Reading a minibinder interface on an ABC transporter's ATP-binding domain, swap by swap

The surface to cover here is a mixed one: a greasy patch on the strands, a run of exposed backbone beside it, a small acidic loop, and a stretch rich in aromatic and positively charged side chains. The target is a dipeptide ABC superfamily ATP binding cassette transporter protein, possibly just one domain of it. The binder is a 71-residue minibinder. Every structure and every binding verdict below is computed; nothing has been measured.

Target sequence: MLEIKNISFNYLKGMPILKDISLNIKAGEIVGIFGSSGCGKSTLAKIMAGILKPSKGTILVDGKELEEEGYCSVQLIYQHPEKATNPKWKMDKILNEGWIVDNETMQKMGIQSYWLTRWPQELSGGELQRFCITRALGPKTKYLIADEITTMLDALTQVKIWKNLITTAKEKNIGMIVVTHNKFLADRICDRIISLENLNSMDC

Starting binder: DELEEAKKKVEKAFERLWKFFRKYGYGYQKMYLLYELGQKIIKEVKSVEEAEELLEMFIKEMKRVYRRAKR

Structure prediction before any mutation:
Amino acid sequence: MLEIKNISFNYLKGMPILKDISLNIKAGEIVGIFGSSGCGKSTLAKIMAGILKPSKGTILVDGKELEEEGYCSVQLIYQHPEKATNPKWKMDKILNEGWIVDNETMQKMGIQSYWLTRWPQELSGGELQRFCITRALGPKTKYLIADEITTMLDALTQVKIWKNLITTAKEKNIGMIVVTHNKFLADRICDRIISLENLNSMDC
Amino acid sequence: DELEEAKKKVEKAFERLWKFFRKYGYGYQKMYLLYELGQKIIKEVKSVEEAEELLEMFIKEMKRVYRRAKR
């Protein structure tokens, strides 16, 4: 279980963003998070993935705090894969950045072997996003945050990526947090949908 | 004025930090996310003191992410 317990966050004393957020995600569960622009979705995603430390509260993964070093059990996939991949590395190095990816996982995620010798700029956004997803599917991954990961892609590519991701995540019993504004997508893939604005105790 | 100049100095500092950390390759996505966030938040800062505090906070977080990714 991923447990977010009474999380508050401010960048500065005069700039509160999150107040007293609590929610739980079960292993293998897919939860959609909705909210207006600026309601703190991206900040919460970064806190859950250990990129930002909360000002107050605790995050637990199966009763343990987030890893301080090594592979994080909560992985975040960014919306823009071209900004999430080192342009000075070939795709084989990018793929294996967090864990050594096996051929079965590459096949499930639709990664072609001949892409491994290419540079990031030689791949389409959808091809590159497949690498960004796959590098985050390590054996220690328990939860995955998908932050608008197909918003910039064409409809056919979106369907293929989500099908491959959901199938692979279910086999690995990985819970997912889907941050999206696309209600049609969320209704099709999420087990439940929450509004961050309803959980956030911020007085405006 | 003084606030706008401070914001520009912090924006430039974020760019230099990003260029420094991306040079080593480790933690690339997380470093970019912190850089992008810093560039967004600095626009909403209301004082020179807040601009300086924001920079210090992001330097601390970028160093933490760098150490974690380097393992």

On the target, the greasy patch is F9, Y11, L12 and M15. Next to it run K46, G50, I51 and K53, then the acidic loop with E67, E68 and E69. Across the site sit L76, Y78, K83 to P87, W89 and R135. In the starting model, binder helices 2 and 3 do nearly all the touching. Helix 2 covers Y78 and its surroundings through Y28, Q29, Y32, L33 and E36, while helix 3 reaches L12 with E50 and L54 and the acidic loop with R68. This design is the first running best.

1. Y32D and L34I on the binder: predicted binding far down vs. the running best. The starting design stays. Both positions are on helix 2. Y32 lies against the target's Y78 and K83 and hydrogen-bonds to K83; L34 rests on I51. The model finds no reliable placement for this candidate, so its new contacts can't be read. Aspartate could still attract K83, but it gives up the aromatic ring, which may matter beside Y78. The pair doesn't show how much L34I adds.

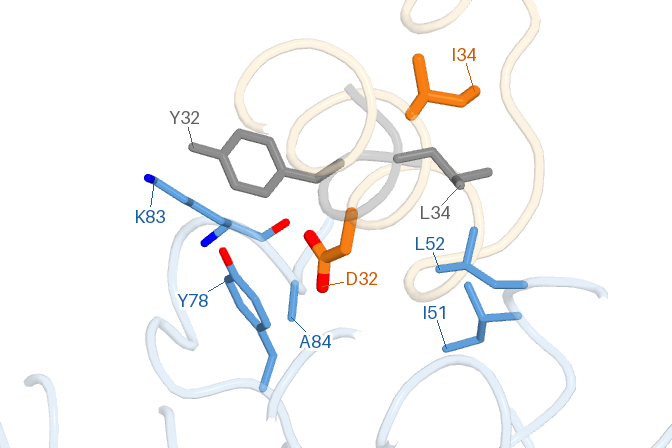
Close-up of Y32D and L34I, with the old side chains in gray, the new ones in orange and target residues I51, L52, Y78, K83 and A84 in blue. These views use one predicted model apiece and draw its polar contacts as dashes; the discussion ignores those that don't recur across predictions.

2. Against the running best, Y26F plus L34F likely loses on binding, and by a wide margin. Neither swap is kept. Y26, in the loop before helix 2, sits against the target's W89, and L34 again covers I51. Y26F removes only a hydroxyl, whereas L34F puts a bulky ring where a leucine was. The extra size at 34 could be the problem, but the pose is unreliable and the two swaps aren't separated.

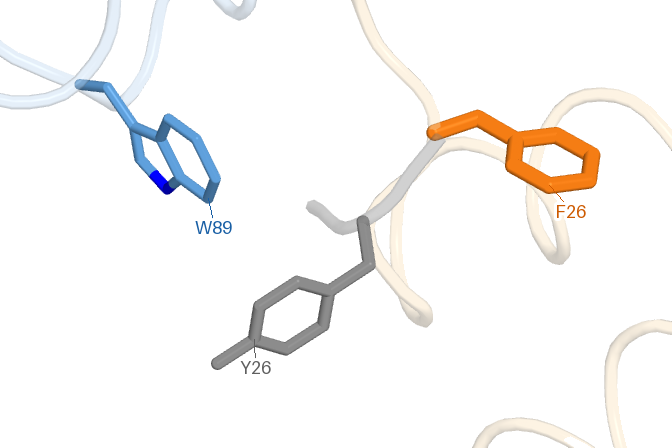
Close-up of Y26F laid onto the earlier design's pose, with target residue W89.

3. Here's my read on L33H: probably a loss in affinity. The starting design remains the running best. L33 on helix 2 presses on the target's Y78. The histidine still does, and also reaches K46 and I51, while M57 on helix 3 moves from F9 to Y11. So the candidate touches more and is still predicted to bind less well. One possible reason is that a polar ring suits this greasy contact less than leucine does.

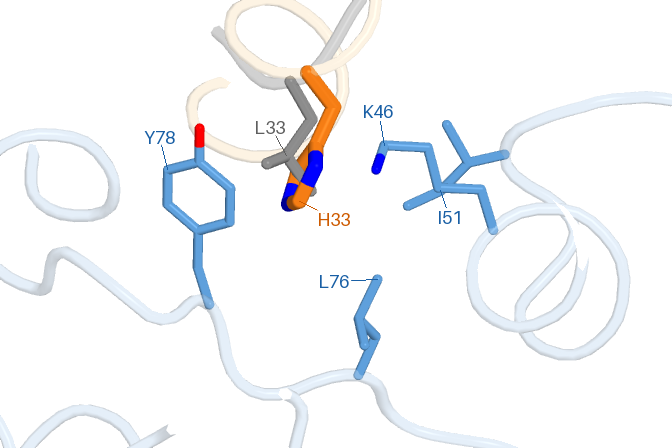
Close-up of L33H, with target residues K46, I51, L76 and Y78.

4. Checked Y26L with E50I in silico; it looks like a severe binder downgrade. Nothing is carried forward. Y26 is the loop tyrosine against W89, and E50 on helix 3 lies along the target's L12. Isoleucine beside L12 sounds reasonable on paper, and the contacts don't explain the drop, since the model settles on no dependable pose. Either swap could be responsible.

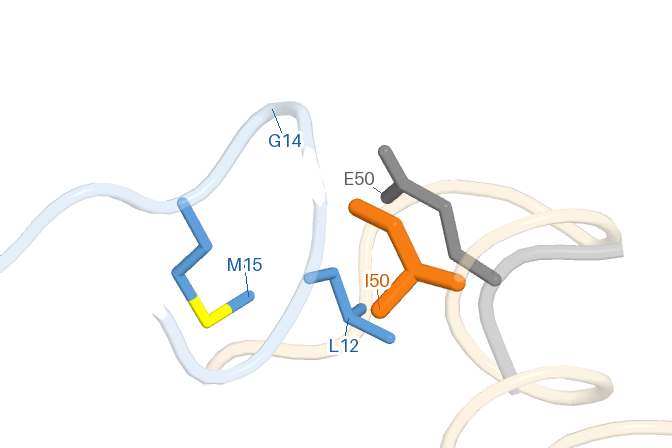
Close-up of E50I laid onto the earlier design's pose, with target residues L12, G14 and M15.

5. Introducing Y28P and V45A is predicted to lower binding to the target, by a lot. The starting design stays. Y28, on helix 2, touches four target residues in a row: A84, T85, N86 and P87. V45, in a loop, only grazes L12 and M15. Proline has neither tyrosine's ring nor its hydroxyl, so losing that broad contact is a plausible cause. V45A trims a much smaller contact, but it wasn't tested alone.

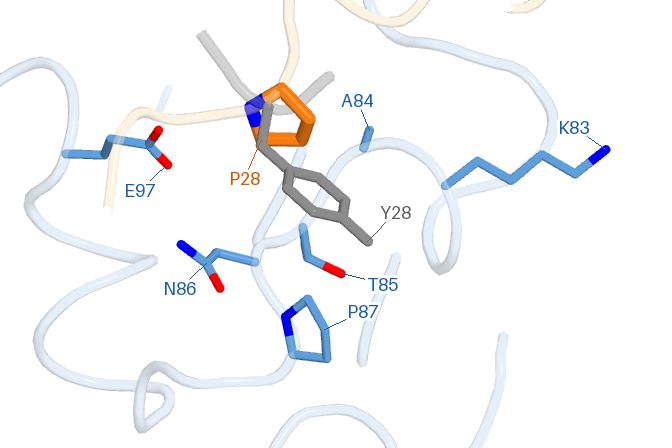
Close-up of Y28P, with target residues K83, A84, T85, N86, P87 and E97.

6. R22E on the binder: predicted binding up vs. the running best. This candidate becomes the new running best, so E22 is carried forward. Position 22 is on helix 1, at the edge of the site, and makes only a slight contact with the target's N86 before and after. Elsewhere, M57 now meets Y11, and the R68 side chain gains a hydrogen bond to the backbone of G70. The local contact explains little. My guess is charge: the target has a lysine, K88, close by, and glutamate should suit it better than arginine.

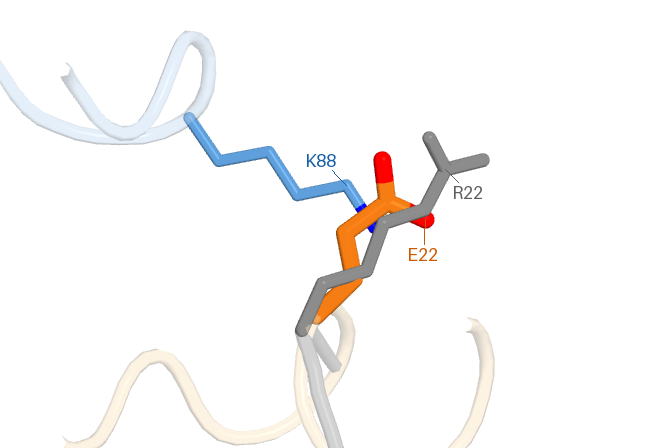
Close-up of R22E, with target residue K88.

7. Against the running best, E36V plus E44D likely loses on binding, again heavily. The R22E design stays. Both positions are on helix 2. E36 hydrogen-bonds to the target's Y78, and E44 has a light contact with M15. Valine can't make a side-chain hydrogen bond, so that loss is a fair suspect. E44D only shortens an acid, but the pair leaves its share open, and the model gives no trustworthy pose.

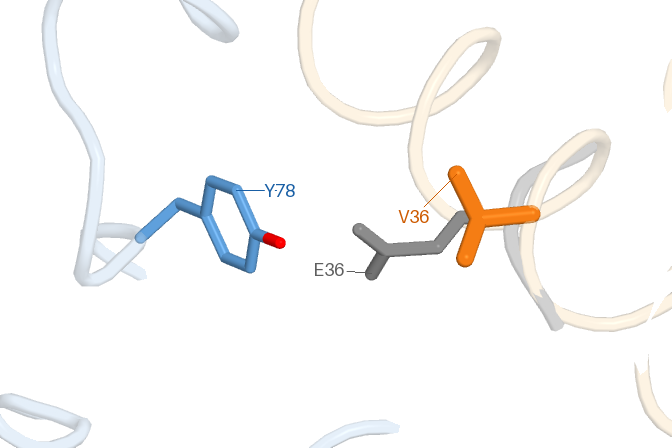
Close-up of E36V, with target residue Y78.

8. Here's my read on E36F: probably a loss in affinity. The R22E design is still the running best. This time position 36 changes alone. The hydrogen bond to the target's Y78 goes, and the phenylalanine finds no lasting contact in its place. The R68 bond to the G70 backbone disappears too. An aromatic next to a tyrosine might sound attractive, but here the polar partner appears to be worth more.

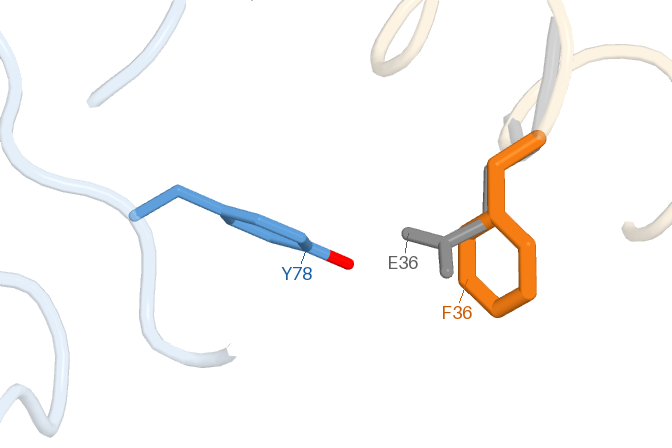
Close-up of E36F, with target residue Y78.

9. Checked E44Q with E61F in silico; it looks like a wash. Neither swap is kept. On helix 2, Q44 makes a firmer contact with M15 than E44 did. On helix 3, F61 settles against L52 and K53, where E61 only brushed I51, L52 and K53. In exchange, L37 loses K46, R64 loses its hydrogen bond to the I51 backbone, and R68 loses the one to G70. Gains and losses may simply cancel.

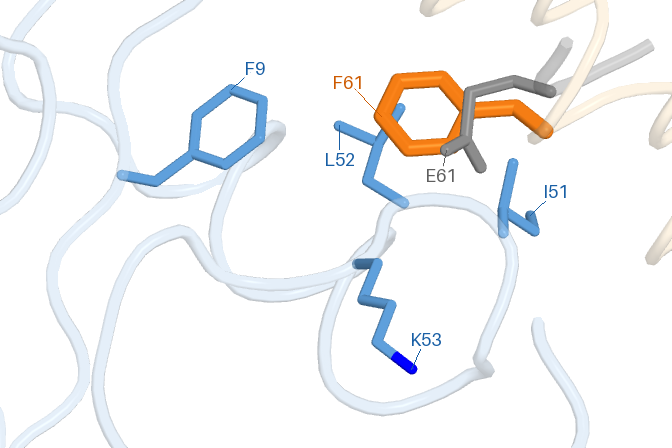
Close-up of E61F, with target residues F9, I51, L52 and K53.

10. Introducing K30R and V65E is predicted to raise binding to the target. Both swaps are carried forward, on top of R22E. K30 on helix 2 touches I51. R30 keeps that contact and adds side-chain hydrogen bonds to the backbone of A49 and G50. On helix 3, position 65 goes from a faint touch on I51 to faint touches on G50 and I51, and R68 lets go of E68. Arginine keeps lysine's positive charge and has more hydrogen-bonding capacity, so K30R is the easier half to explain. The gain still belongs to the pair.

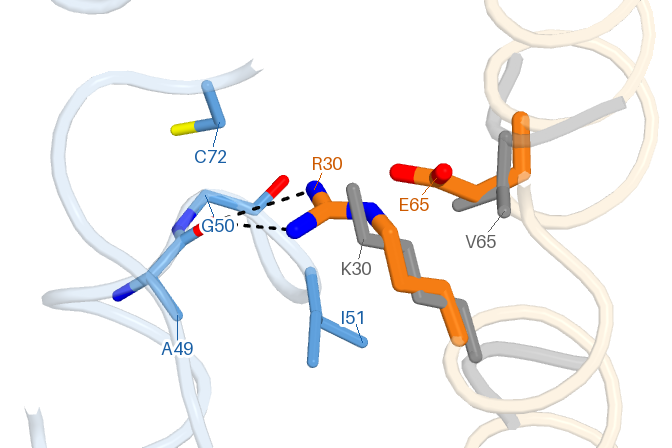
Close-up of K30R and V65E, with target residues A49, G50, I51 and C72.

11. L37A and E61H on the binder: predicted binding up vs. the running best. Both are carried forward. L37 on helix 2 leans on Y11, K46 and L52; the alanine keeps only a light touch on Y11 and K46. On helix 3, H61 sits against L52, and its side chain hydrogen-bonds to the backbone of K53. M57 loses F9. Histidine's mix of ring and polarity could suit that spot, but the pair can't show whether L37A helps, hurts or does nothing.

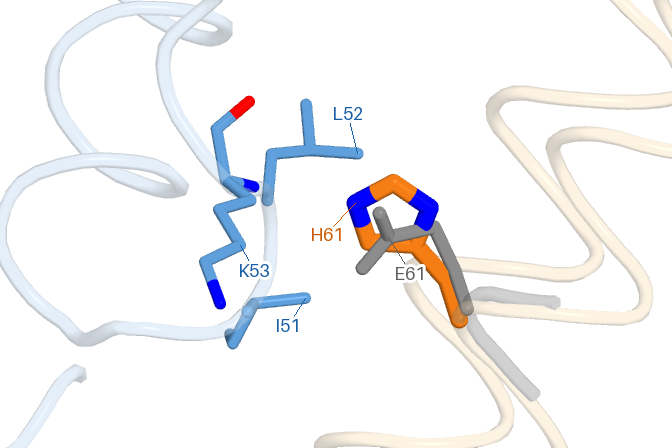
Close-up of E61H, with target residues I51, L52 and K53.

12. Against the running best, Q29S plus I41Q likely ties on binding. The running best doesn't change. Both are helix 2 positions. Q29 is busy: its side chain hydrogen-bonds to the backbone of L76 and Y78 and to R135, and it also touches Y78 and A84. Serine keeps only A84. At 41, isoleucine covers Y11 and M15, and glutamine keeps just Y11. That much lost contact with no predicted penalty isn't explained by the contacts.

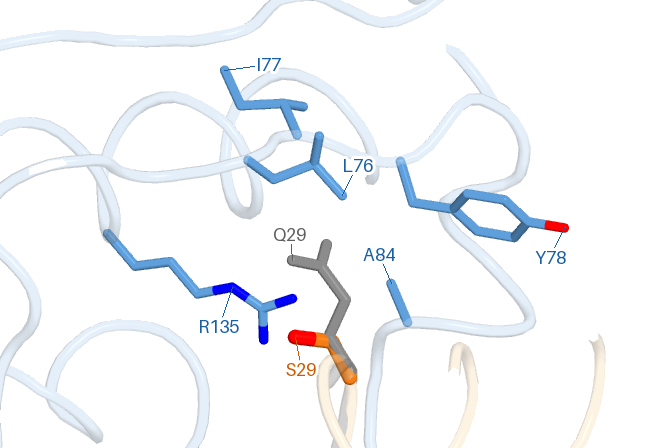
Close-up of Q29S, with target residues L76, I77, Y78, A84 and R135.

13. Here's my read on Y26L with I41Q: probably no real difference. Neither is kept. In the current running best, Y26 only grazes the target's E97, and leucine holds no stable contact at all. I41Q again gives up M15 and keeps Y11. With so little contact at 26 to begin with, a small effect there makes sense.

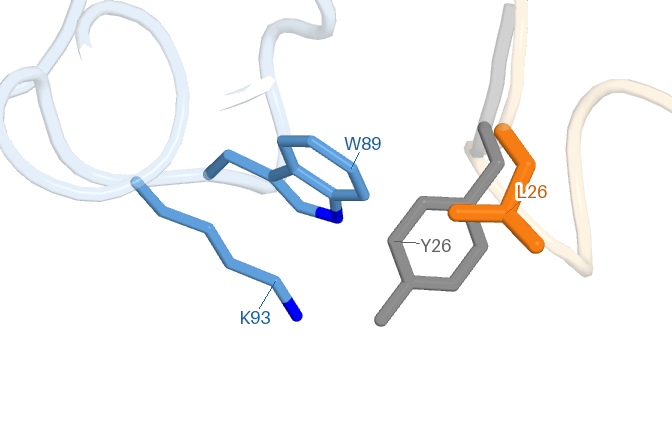
Close-up of Y26L, with target residues W89 and K93.

14. Checked I41Q in silico; it looks like a wash. The running best stands. This is the same helix 2 swap by itself, with the same change: Y11 kept, M15 lost. Glutamine is polar but similar in reach, which may be enough at this spot. It also suggests that Q29S and Y26L added little cost in the two previous candidates.

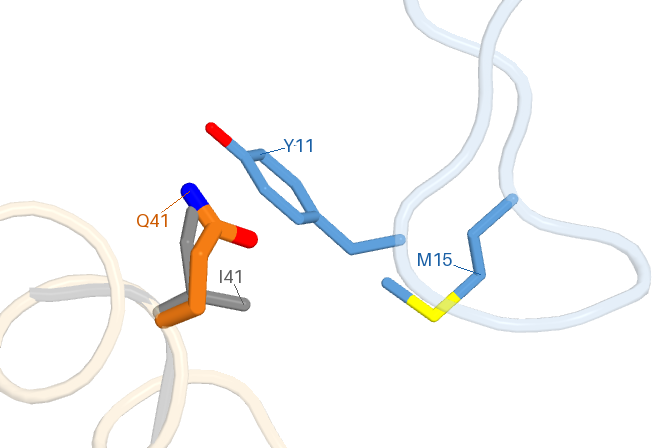
Close-up of I41Q, with target residues Y11 and M15.

15. Introducing L33F is predicted to lower binding to the target. It is not kept. The phenylalanine touches K46, I51, L76 and Y78, where leucine touches only Y78. Around it, E22 reaches K88 and E36 presses on Y78, but Q29 gives up its hydrogen bond to the L76 backbone and its contact with Y78, bonding to E97 instead. The larger ring probably disturbs its neighbors more than its own contacts repay.

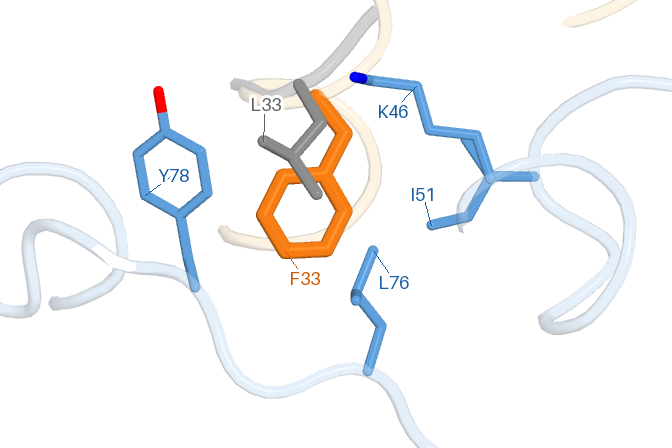
Close-up of L33F, with target residues K46, I51, L76 and Y78.

16. Q29W on the binder: predicted binding down vs. the running best. It is not kept. Tryptophan lies against A84, E97 and R135, and all of Q29's hydrogen bonds go. Serine lost those bonds too, without a predicted penalty alongside I41Q, so their loss alone is a weak explanation. Tryptophan's bulk is the likelier one.

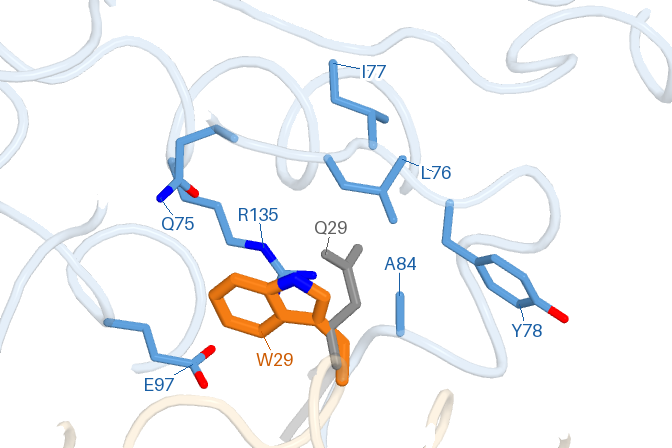
Close-up of Q29W, with target residues Q75, L76, I77, Y78, A84, E97 and R135.

The overall best is therefore the candidate from paragraph 11, carrying R22E, K30R, V65E, L37A and E61H. It is predicted to bind far better than the starting design, and its modelled interface is confident.

Final binder: DELEEAKKKVEKAFERLWKFFEKYGYGYQRMYLLYEAGQKIIKEVKSVEEAEELLEMFIKHMKREYRRAKR

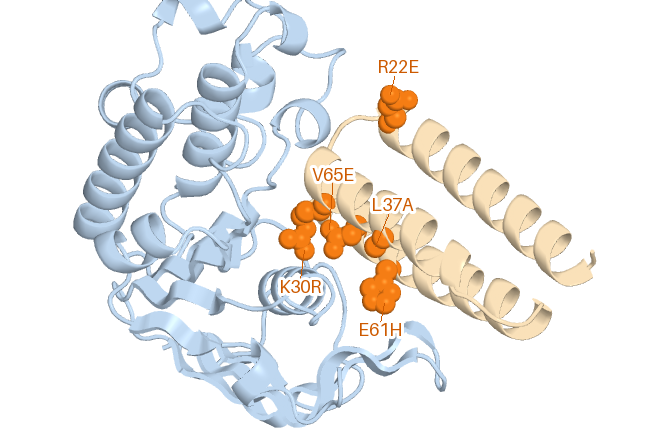
The whole final complex, with the target in pale blue, the binder in pale orange and the side chains that differ from the start as orange spheres.

So what does this target want from a binder? The predictions favor a helix 2 that meets Y78 with a leucine at 33 and a hydrogen-bonding acid at 36. Histidine and phenylalanine at 33 each lose alone, as does phenylalanine at 36. They also favor keeping the tyrosines at 28 and 32, which cover K83 to P87 and Y78, and the leucine at 34 over I51, though those positions were only tested in pairs.

Along the exposed backbone from A49 to K53, side chains that can hydrogen-bond look useful: arginine at 30 and histidine at 61, each with the caveat that it arrived with a partner. Near the acidic loop, the final model has R68 bonding to the backbone of E67 and G70, and R71 forming a salt bridge with E69, so positive charge fits there. Near K88, glutamate at 22 is favored, and that swap was tested alone.

Some positions are forgiving. Glutamine is tolerated at 41, and serine at 29 seems to be as well. What to avoid is extra bulk at 29 or 33 and a greasy side chain at 36. More contact isn't automatically better: both swaps at 33 touched more of the target and were still predicted to bind less well.